Client: The target is the tRNA-binding domain of methionine--tRNA ligase from Chromobacterium violaceum: DFAKVDLRVGKVLECNFVEGSDKLLQFKVDLGFETRNIFSGIRKAYQEPEKLVGRHVIVVANLAERKMRFGVSQGMIVCASGVDDSEGLFLLDVDAGVKPGMRVG

The starting minibinder is: SEEERRRLVAEVLRLLKALEDKLSPEAREELREIKRRAEEGEDAREALLDALMFVMEYVDPQYVTPELKRAFFDAADAMGDPLEIKLYMYFILQ

In silico complex, binder last:
Amino acid sequence: DFAKVDLRVGKVLECNFVEGSDKLLQFKVDLGFETRNIFSGIRKAYQEPEKLVGRHVIVVANLAERKMRFGVSQGMIVCASGVDDSEGLFLLDVDAGVKPGMRVG
Amino acid sequence: SEEERRRLVAEVLRLLKALEDKLSPEAREELREIKRRAEEGEDAREALLDALMFVMEYVDPQYVTPELKRAFFDAADAMGDPLEIKLYMYFILQ
């Protein structure tokens, strides 16, 4: 039931490697109404996390928090992927006029 | 039923255990903890989410076989409100 999914534009405030994990990046994301900590498994696709600061991302904002070994994850960042795992993972881009917290859909 | 949900989660955990020789010592320890909590009566939905986070954190995509994916989807379908779980599966088990 896709109508229950809350997709929001977020702005990346911080992005760092996660020590002890070769798969995770840690994002601090501004959703306008709050800042969220989100872990995402895209480290192999984005090995220069400092370059992601300031860009926009699409966040699934109505997921329950998940307590992980590395901290609490407060959402999920949406990526595009190929039909198989050979085509990589890509963050989604948005028009320059967006603001943090805008709804997608 | 909760019994059916637990059985389906146990199958997921069995398949993850079968990957043990492909996992780091740290991943093996975490999998033991996930299995322990499930055996001690952790809610089946929470155990399934634990398994999904485990795959995201520790499992190389090449080992996410069609059989493992099927087991995850069968377990998710048995949950009372599968939407959140299916979103995680969509983004983790691609």

Consultant: All structures and binding effects here are computed predictions, not measurements.

Client: The starting design is our reference. True or false: a binder carrying Glu26Asp binds the target about as well?

Consultant: True, as predicted. The binder's Glu26 lies against the target's Arg69 and forms a salt bridge with it. The shorter aspartate keeps the charge but only grazes Arg69, while packing shifts a little elsewhere. The reference stays.

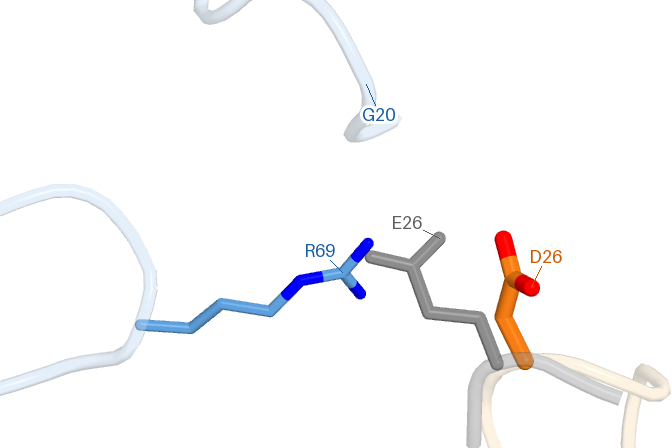
Glu26Asp is shown near the target's Gly20 and Arg69, with the old side chain gray, the new one orange and target residues blue. The close-ups each come from a single predicted structure, whose polar contacts are dashed; only those that persist from model to model count as bonds in the text.

Client: What is your verdict on Glu46Ser + Asp50Leu?

Consultant: Unfavourable; predicted binding goes down. Both acids, on the binder's third helix, form salt bridges with the target's Arg66. The mutant has no reliable pose, but neither serine nor leucine can supply that negative charge, a likely reason for the decline.

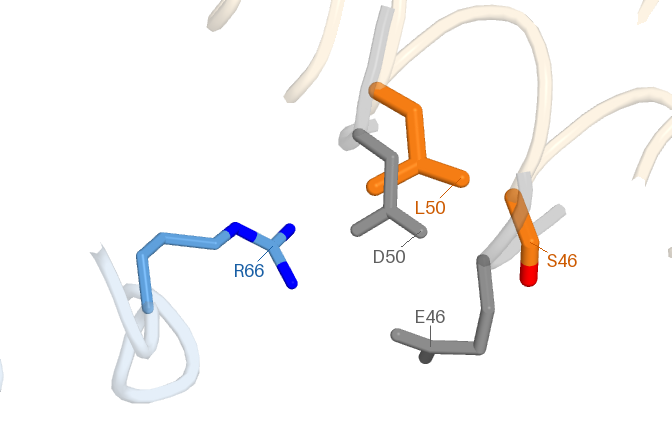
Glu46Ser + Asp50Leu is shown with the target's Arg66.

Client: If Glu26Gln + Leu87Met were the only change, would binding remain the same?

Consultant: Yes, roughly, by prediction, though the mutant's placement is uncertain. Glutamine removes the charge facing the target's Arg69, and methionine keeps a hydrophobic side chain where Leu87 meets the target's Val5. Both may be tolerated, but neither is carried forward.

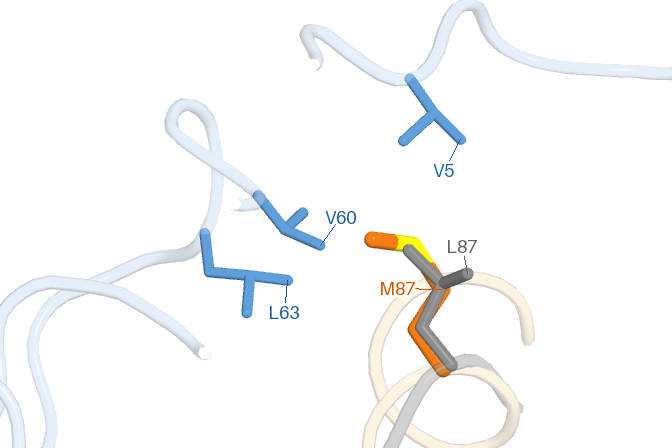
Leu87Met is shown with the target's Val5, Val60 and Leu63.

Client: How does Glu46Arg + Leu49Phe affect complex formation?

Consultant: It is predicted to be disfavoured. In the reference, Glu46 pairs with the target's Arg66 and Leu49 rests against it. No dependable pose emerges, but a second arginine could repel Arg66 and a phenyl ring could crowd it. Their effects cannot be separated.

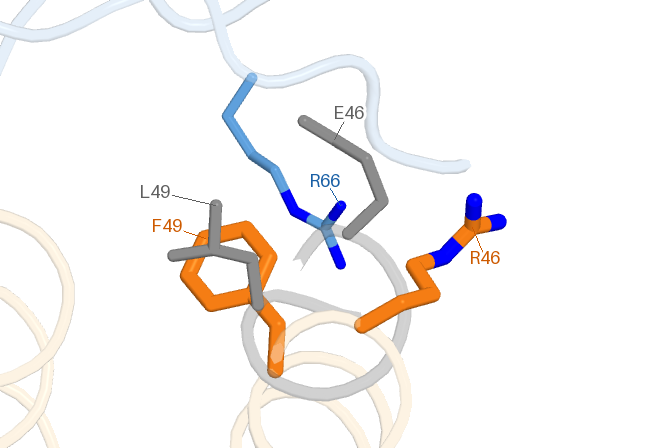
Glu46Arg + Leu49Phe is shown with the target's Arg66.

Client: Asp60Leu + Glu84Arg binds about as well as the reference. True or false?

Consultant: False; it is expected to bind worse. The binder's Asp60 only brushes the target's Lys44, whereas Glu84 sits against the target's Leu63 and hydrogen-bonds to the Ala64 backbone. Arginine may be unable to reproduce that bond, but the pose is uncertain and either substitution could contribute.

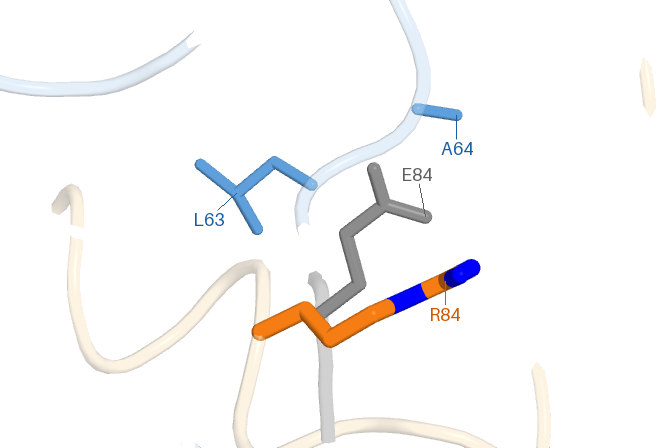
Glu84Arg is shown by the target's Leu63 and Ala64, with the mutant laid onto the reference pose.

Client: How would you judge Glu57Gln?

Consultant: Favourable; computed binding goes up. Glu57, on the third helix, forms a salt bridge with the target's Arg69 and touches its Phe70. Glutamine instead settles against the target's Leu24 and Met68, and the binder's Tyr58 loses its hydrogen bond to Arg69. A neutral amide is plausibly easier to bury among hydrophobic residues than a charge. This mutant becomes the reference.

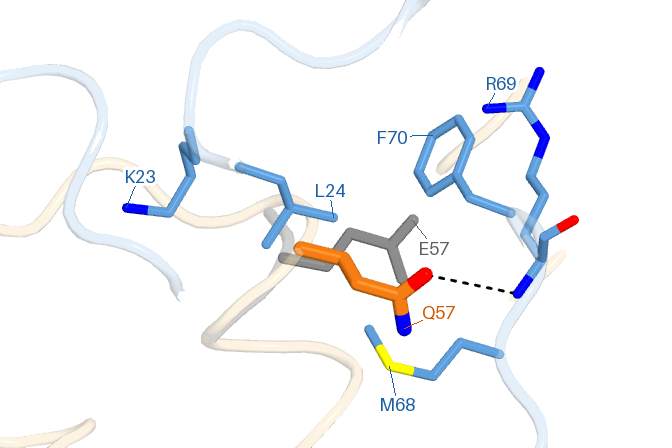
Glu57Gln is shown with the target's Leu24, Met68, Arg69 and Phe70.

Client: Would binding stay the same with Met56Ala + Val59Leu + Leu83Phe?

Consultant: No, it is predicted to decrease. In the reference, Met56 nestles against the target's Leu24 and Met68, Val59 makes a backbone hydrogen bond to its Lys23, and Leu83 touches its Val5. Alanine could leave a gap and the larger residues could fit poorly, but there is no trustworthy pose to check.

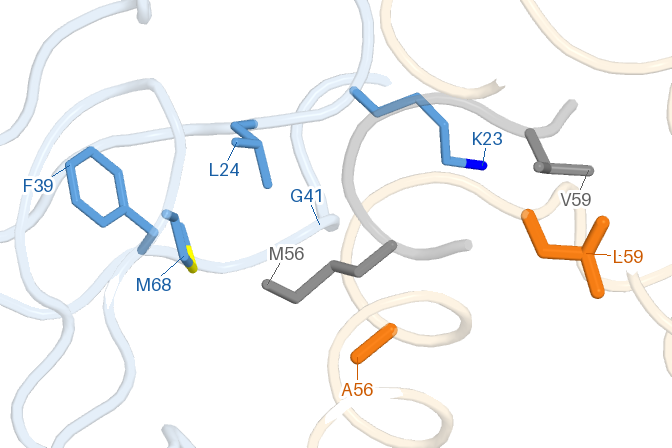
Met56Ala + Val59Leu is shown with the target's Lys23, Leu24 and Met68.

Client: What do you expect of Leu49Glu + Met56Lys + Gln57Glu?

Consultant: Complex formation is predicted to be disfavoured. Leu49 leans on the target's Arg66, while Met56 and Gln57 cover its Leu24 and Met68. All three become charged, and position 57 reverts to the glutamate that fared worse. The pose is unresolved, but burying charges on that hydrophobic patch is probably costly.

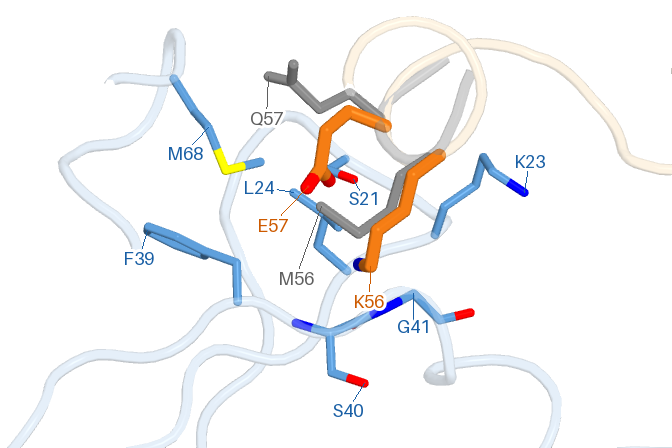
Met56Lys + Gln57Glu is shown near the target's Leu24 and Met68, with the mutant laid onto the reference pose.

Client: True or false: Met56Ala alone binds about as well as the reference?

Consultant: False; predicted binding is far worse. Although the mutant cannot be placed reliably, this isolates position 56. Alanine's methyl group presumably cannot fill the space methionine occupies against the target's Leu24 and Met68. The contacts do not explain why the triple mutant containing it suffers less.

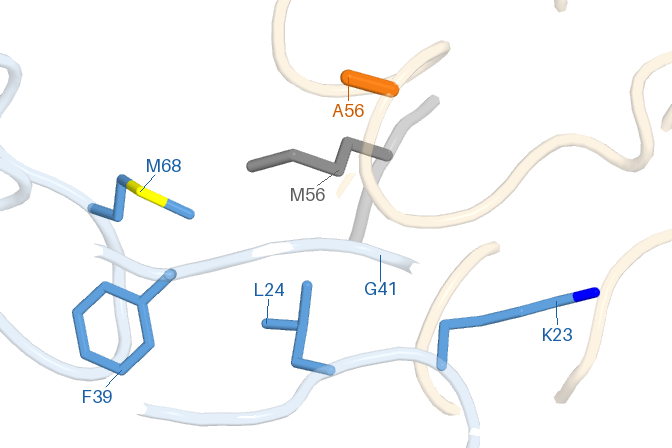
Met56Ala is shown with the target's Leu24, Phe39 and Met68.

Client: What verdict does Glu30Asp get?

Consultant: Favourable; modelled binding rises. Glu30, on the binder's second helix, has no lasting target contact, but aspartate forms a salt bridge with the target's Arg69. That arginine also gains a salt bridge from the binder's Glu29, a backbone hydrogen bond with Glu26 and a renewed hydrogen bond from Tyr58. The shorter acid seems to hold it where several partners can reach it. This is the new reference.

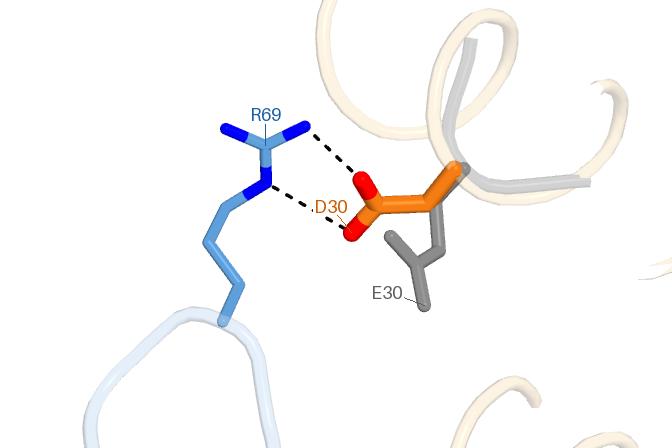
Glu30Asp is shown with the target's Arg69.

Client: If Leu23Tyr + Tyr58Phe were the only difference, would binding hold level?

Consultant: No, it is expected to increase. The binder's loop position 23 makes no persistent contact before or after. Position 58 loses its hydroxyl, trading a hydrogen bond to the target's Arg69 for packing against its Phe70, and the binder's Gln57 gains a backbone hydrogen bond to the target's Ser21. Ring-to-ring packing may help, though neither substitution is isolated. Both join the reference.

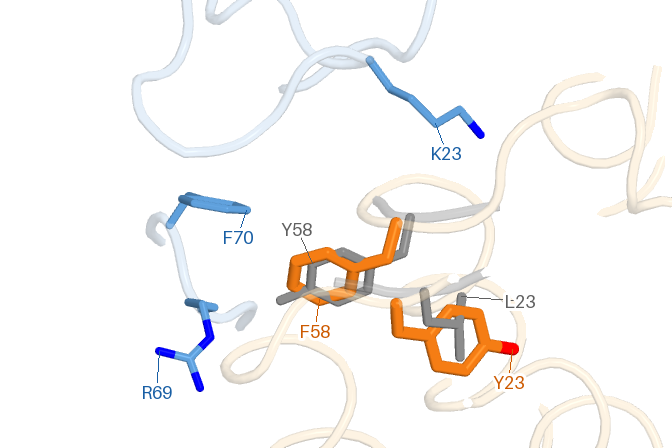
Leu23Tyr + Tyr58Phe is shown with the target's Lys23, Arg69 and Phe70.

Client: Predict the effect of Glu26Asp + Met56Asn + Ala78Ser on complex formation.

Consultant: It is predicted to be disfavoured. Asp26 keeps its contacts with the target's Arg69 and adds a salt bridge, while position 78 has no stable contact either way. Asn56 still touches the target's Met68 but loses Leu24 and the backbone hydrogen bond to Lys23, making it the likeliest cause.

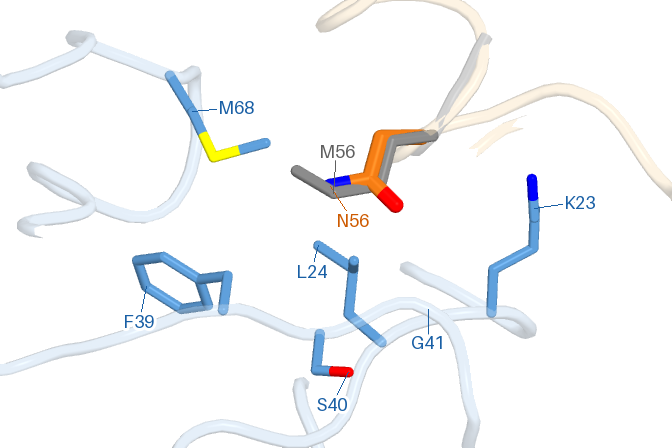
Met56Asn is shown with the target's Lys23, Leu24 and Met68.

Client: Ala78Ser + Ile85Ala + Tyr90Arg binds about as well as the reference. True or false?

Consultant: False; it is predicted to bind far better. These positions, on the binder's fourth and fifth helices, make no sustained target contact before or after, and Gln57 loses its bond to the target's Ser21. The contacts do not explain the gain. An effect on the binder's own fold is possible, but no single substitution can be credited. All three enter the reference.

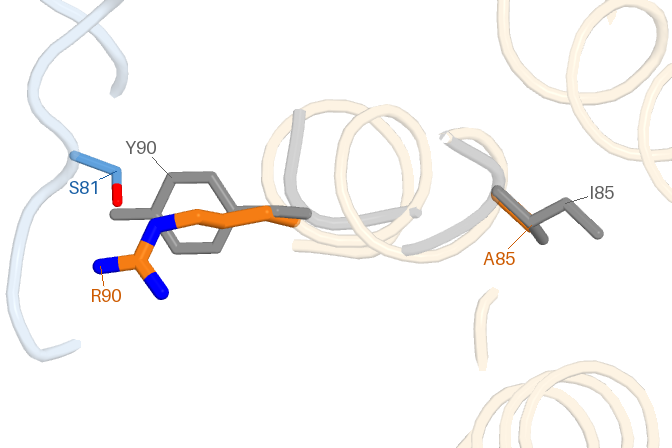
Ile85Ala + Tyr90Arg is shown with the target's Ser81.

Client: What is the verdict on Glu26Asp in this reference?

Consultant: Neutral; predicted binding is flat. Aspartate retains glutamate's packing and backbone hydrogen bond with the target's Arg69 and adds a salt bridge, while the binder's Gln94 loses its hydrogen bond to the target's Ser81. Either acid appears to serve, so Glu26 stays.

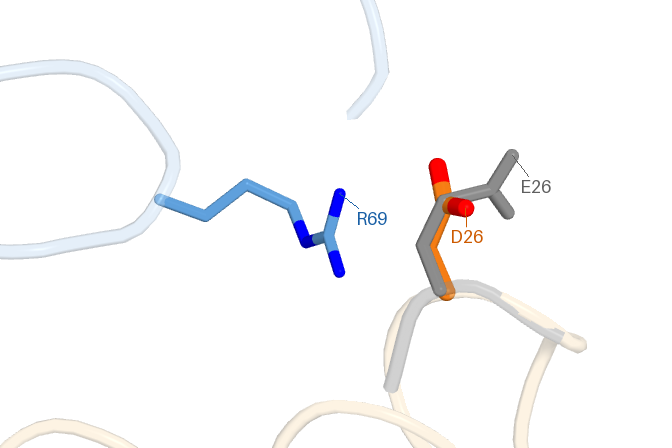
Glu26Asp is shown beside the target's Arg69.

Client: Would Ala18Gly + Glu26Asp + Met56Asn leave binding unchanged?

Consultant: No, computed binding decreases. Position 18, on the first helix, has no regular target contact, though glycine can loosen a helix. Asp26 keeps only the backbone bond to the target's Arg69, and the binder's Glu29 loses its salt bridge there. Asn56 merely skims the target's Lys23, Leu24 and Met68, which methionine engages, so poor filling probably contributes.

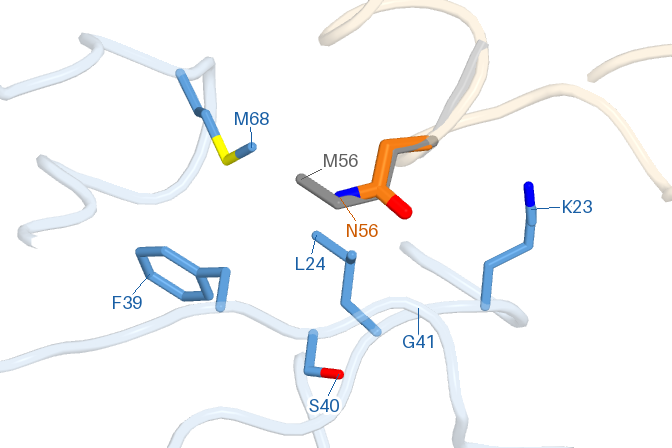
Met56Asn is shown among the target's Lys23, Leu24, Phe39, Gly41 and Met68.

Client: And how does Glu26Asp + Met56Asn affect complex formation?

Consultant: It is predicted to be disfavoured. Asp26 engages the target's Arg69 as it does alone, when the outcome is neutral, so the decline points to Asn56. Short and polar, it hardly reaches the target's Leu24 and Met68. Gains elsewhere, including a salt bridge from the binder's Lys69 to the target's Asp85, do not compensate.

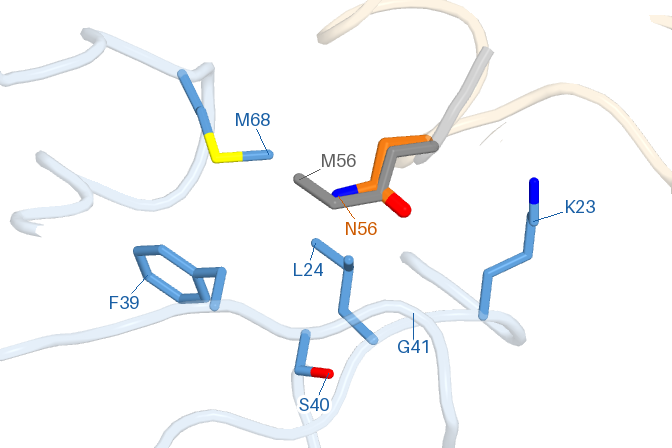
Met56Asn is shown with the target's Leu24, Phe39 and Met68.

Client: True or false: Met56Gln + Phe58Tyr binds about as well as the reference?

Consultant: False; it is expected to bind worse. Gln56 keeps the contacts with the target's Lys23 and Leu24 but loses Met68, as does the binder's Met53. Tyr58 still meets the target's Phe70 and regains the hydrogen bond to Arg69. Leaving Met68 less covered is a plausible cause, though the tyrosine may share responsibility.

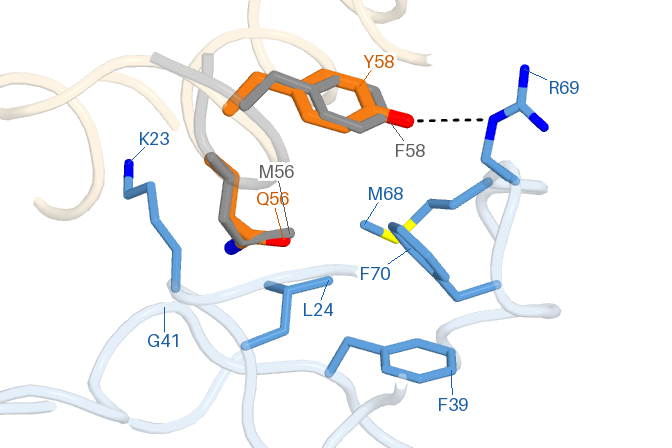
Met56Gln + Phe58Tyr is shown with the target's Leu24, Met68, Arg69 and Phe70.

Client: How do you rate Asp30Phe + Asp50Asn + Tyr88Glu?

Consultant: Very unfavourable; predicted binding falls steeply. Asp30 and Asp50 pair with the target's Arg69 and Arg66 respectively, and Tyr88 lies across its Leu63 and Met76. The mutant has no credible pose. Removing both charges while placing an acid against hydrophobic residues could harm all three sites.

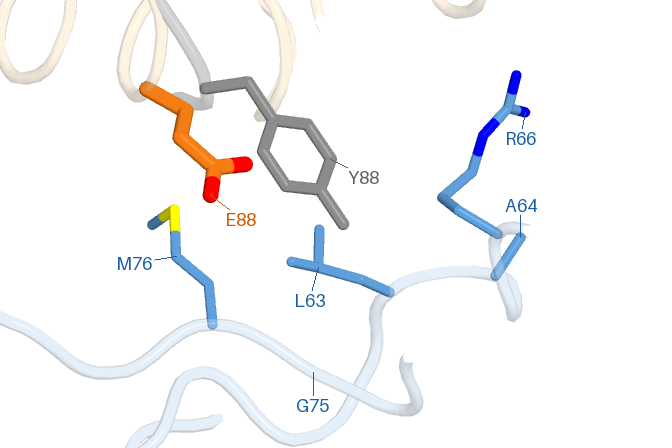
Tyr88Glu is shown by the target's Leu63 and Met76, with the mutant laid onto the reference pose.

Client: With Asp50Gln + Leu87Lys + Gln94Glu, would binding remain the same?

Consultant: No, it is predicted to drop sharply. Glutamine cannot replace Asp50's salt bridge to the target's Arg66, lysine brings a charge where Leu87 contacts its Val5, and glutamate alters the hydrogen-bond partner of its Ser81. With the pose in doubt, these remain possible causes only.

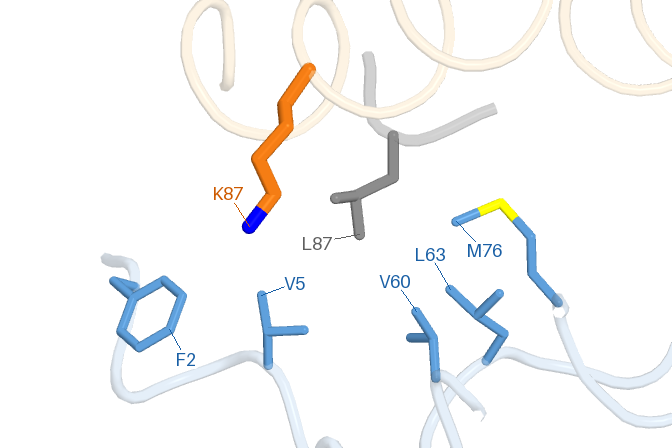
Leu87Lys is shown near the target's Val5, Val60 and Leu63, with the mutant laid onto the reference pose.

Client: Which design comes out best overall?

Consultant: The one carrying Leu23Tyr + Glu30Asp + Glu57Gln + Tyr58Phe + Ala78Ser + Ile85Ala + Tyr90Arg. It is predicted to bind far better than the start, and its interface is modelled with confidence.

Its sequence is: SEEERRRLVAEVLRLLKALEDKYSPEAREDLREIKRRAEEGEDAREALLDALMFVMQFVDPQYVTPELKRAFFDAADSMGDPLEAKLYMRFILQ

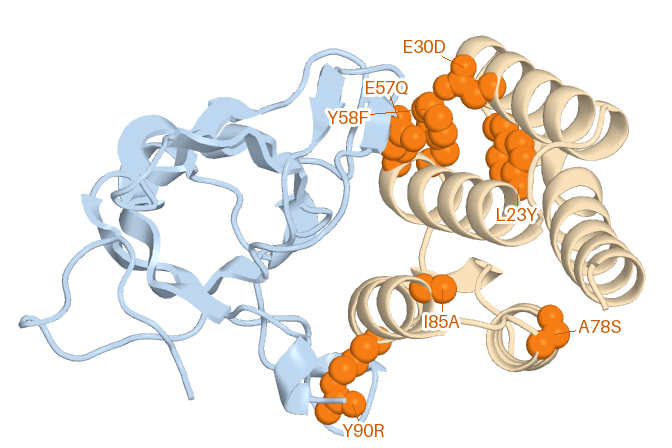
The final complex is shown with the target pale blue, the binder pale orange and the side chains that differ from the start as orange spheres.

Client: What does this target want from a binder?

Consultant: The predictions favour hydrophobic cover for the target's Leu24, Met68 and Phe70. The clearest need is a long nonpolar side chain at binder position 56, where every mutant replacing methionine fares worse. Beside it they favour neutral Gln57, with Phe58 against Phe70 and the backbone of positions 55, 56 and 59 bonding to the target's Lys23.

They also favour acids facing the target's arginines: Glu46 and Asp50 at Arg66, and Asp30, supported by Glu29, at Arg69. Position 26 is more tolerant.

On the binder's fifth helix, the favoured design lays Leu83, Leu87, Tyr88 and Phe91 over the target's Val5, Leu63, Met76 and Val78, with Glu84 bonding to its Ala64 backbone. The evidence here comes only from combined substitutions, as it does for the unexplained gain at positions 78, 85 and 90.

The predictions argue against shrinking Met56 or making it polar, putting charges on the hydrophobic patches, and removing or reversing the negative charge around Arg66.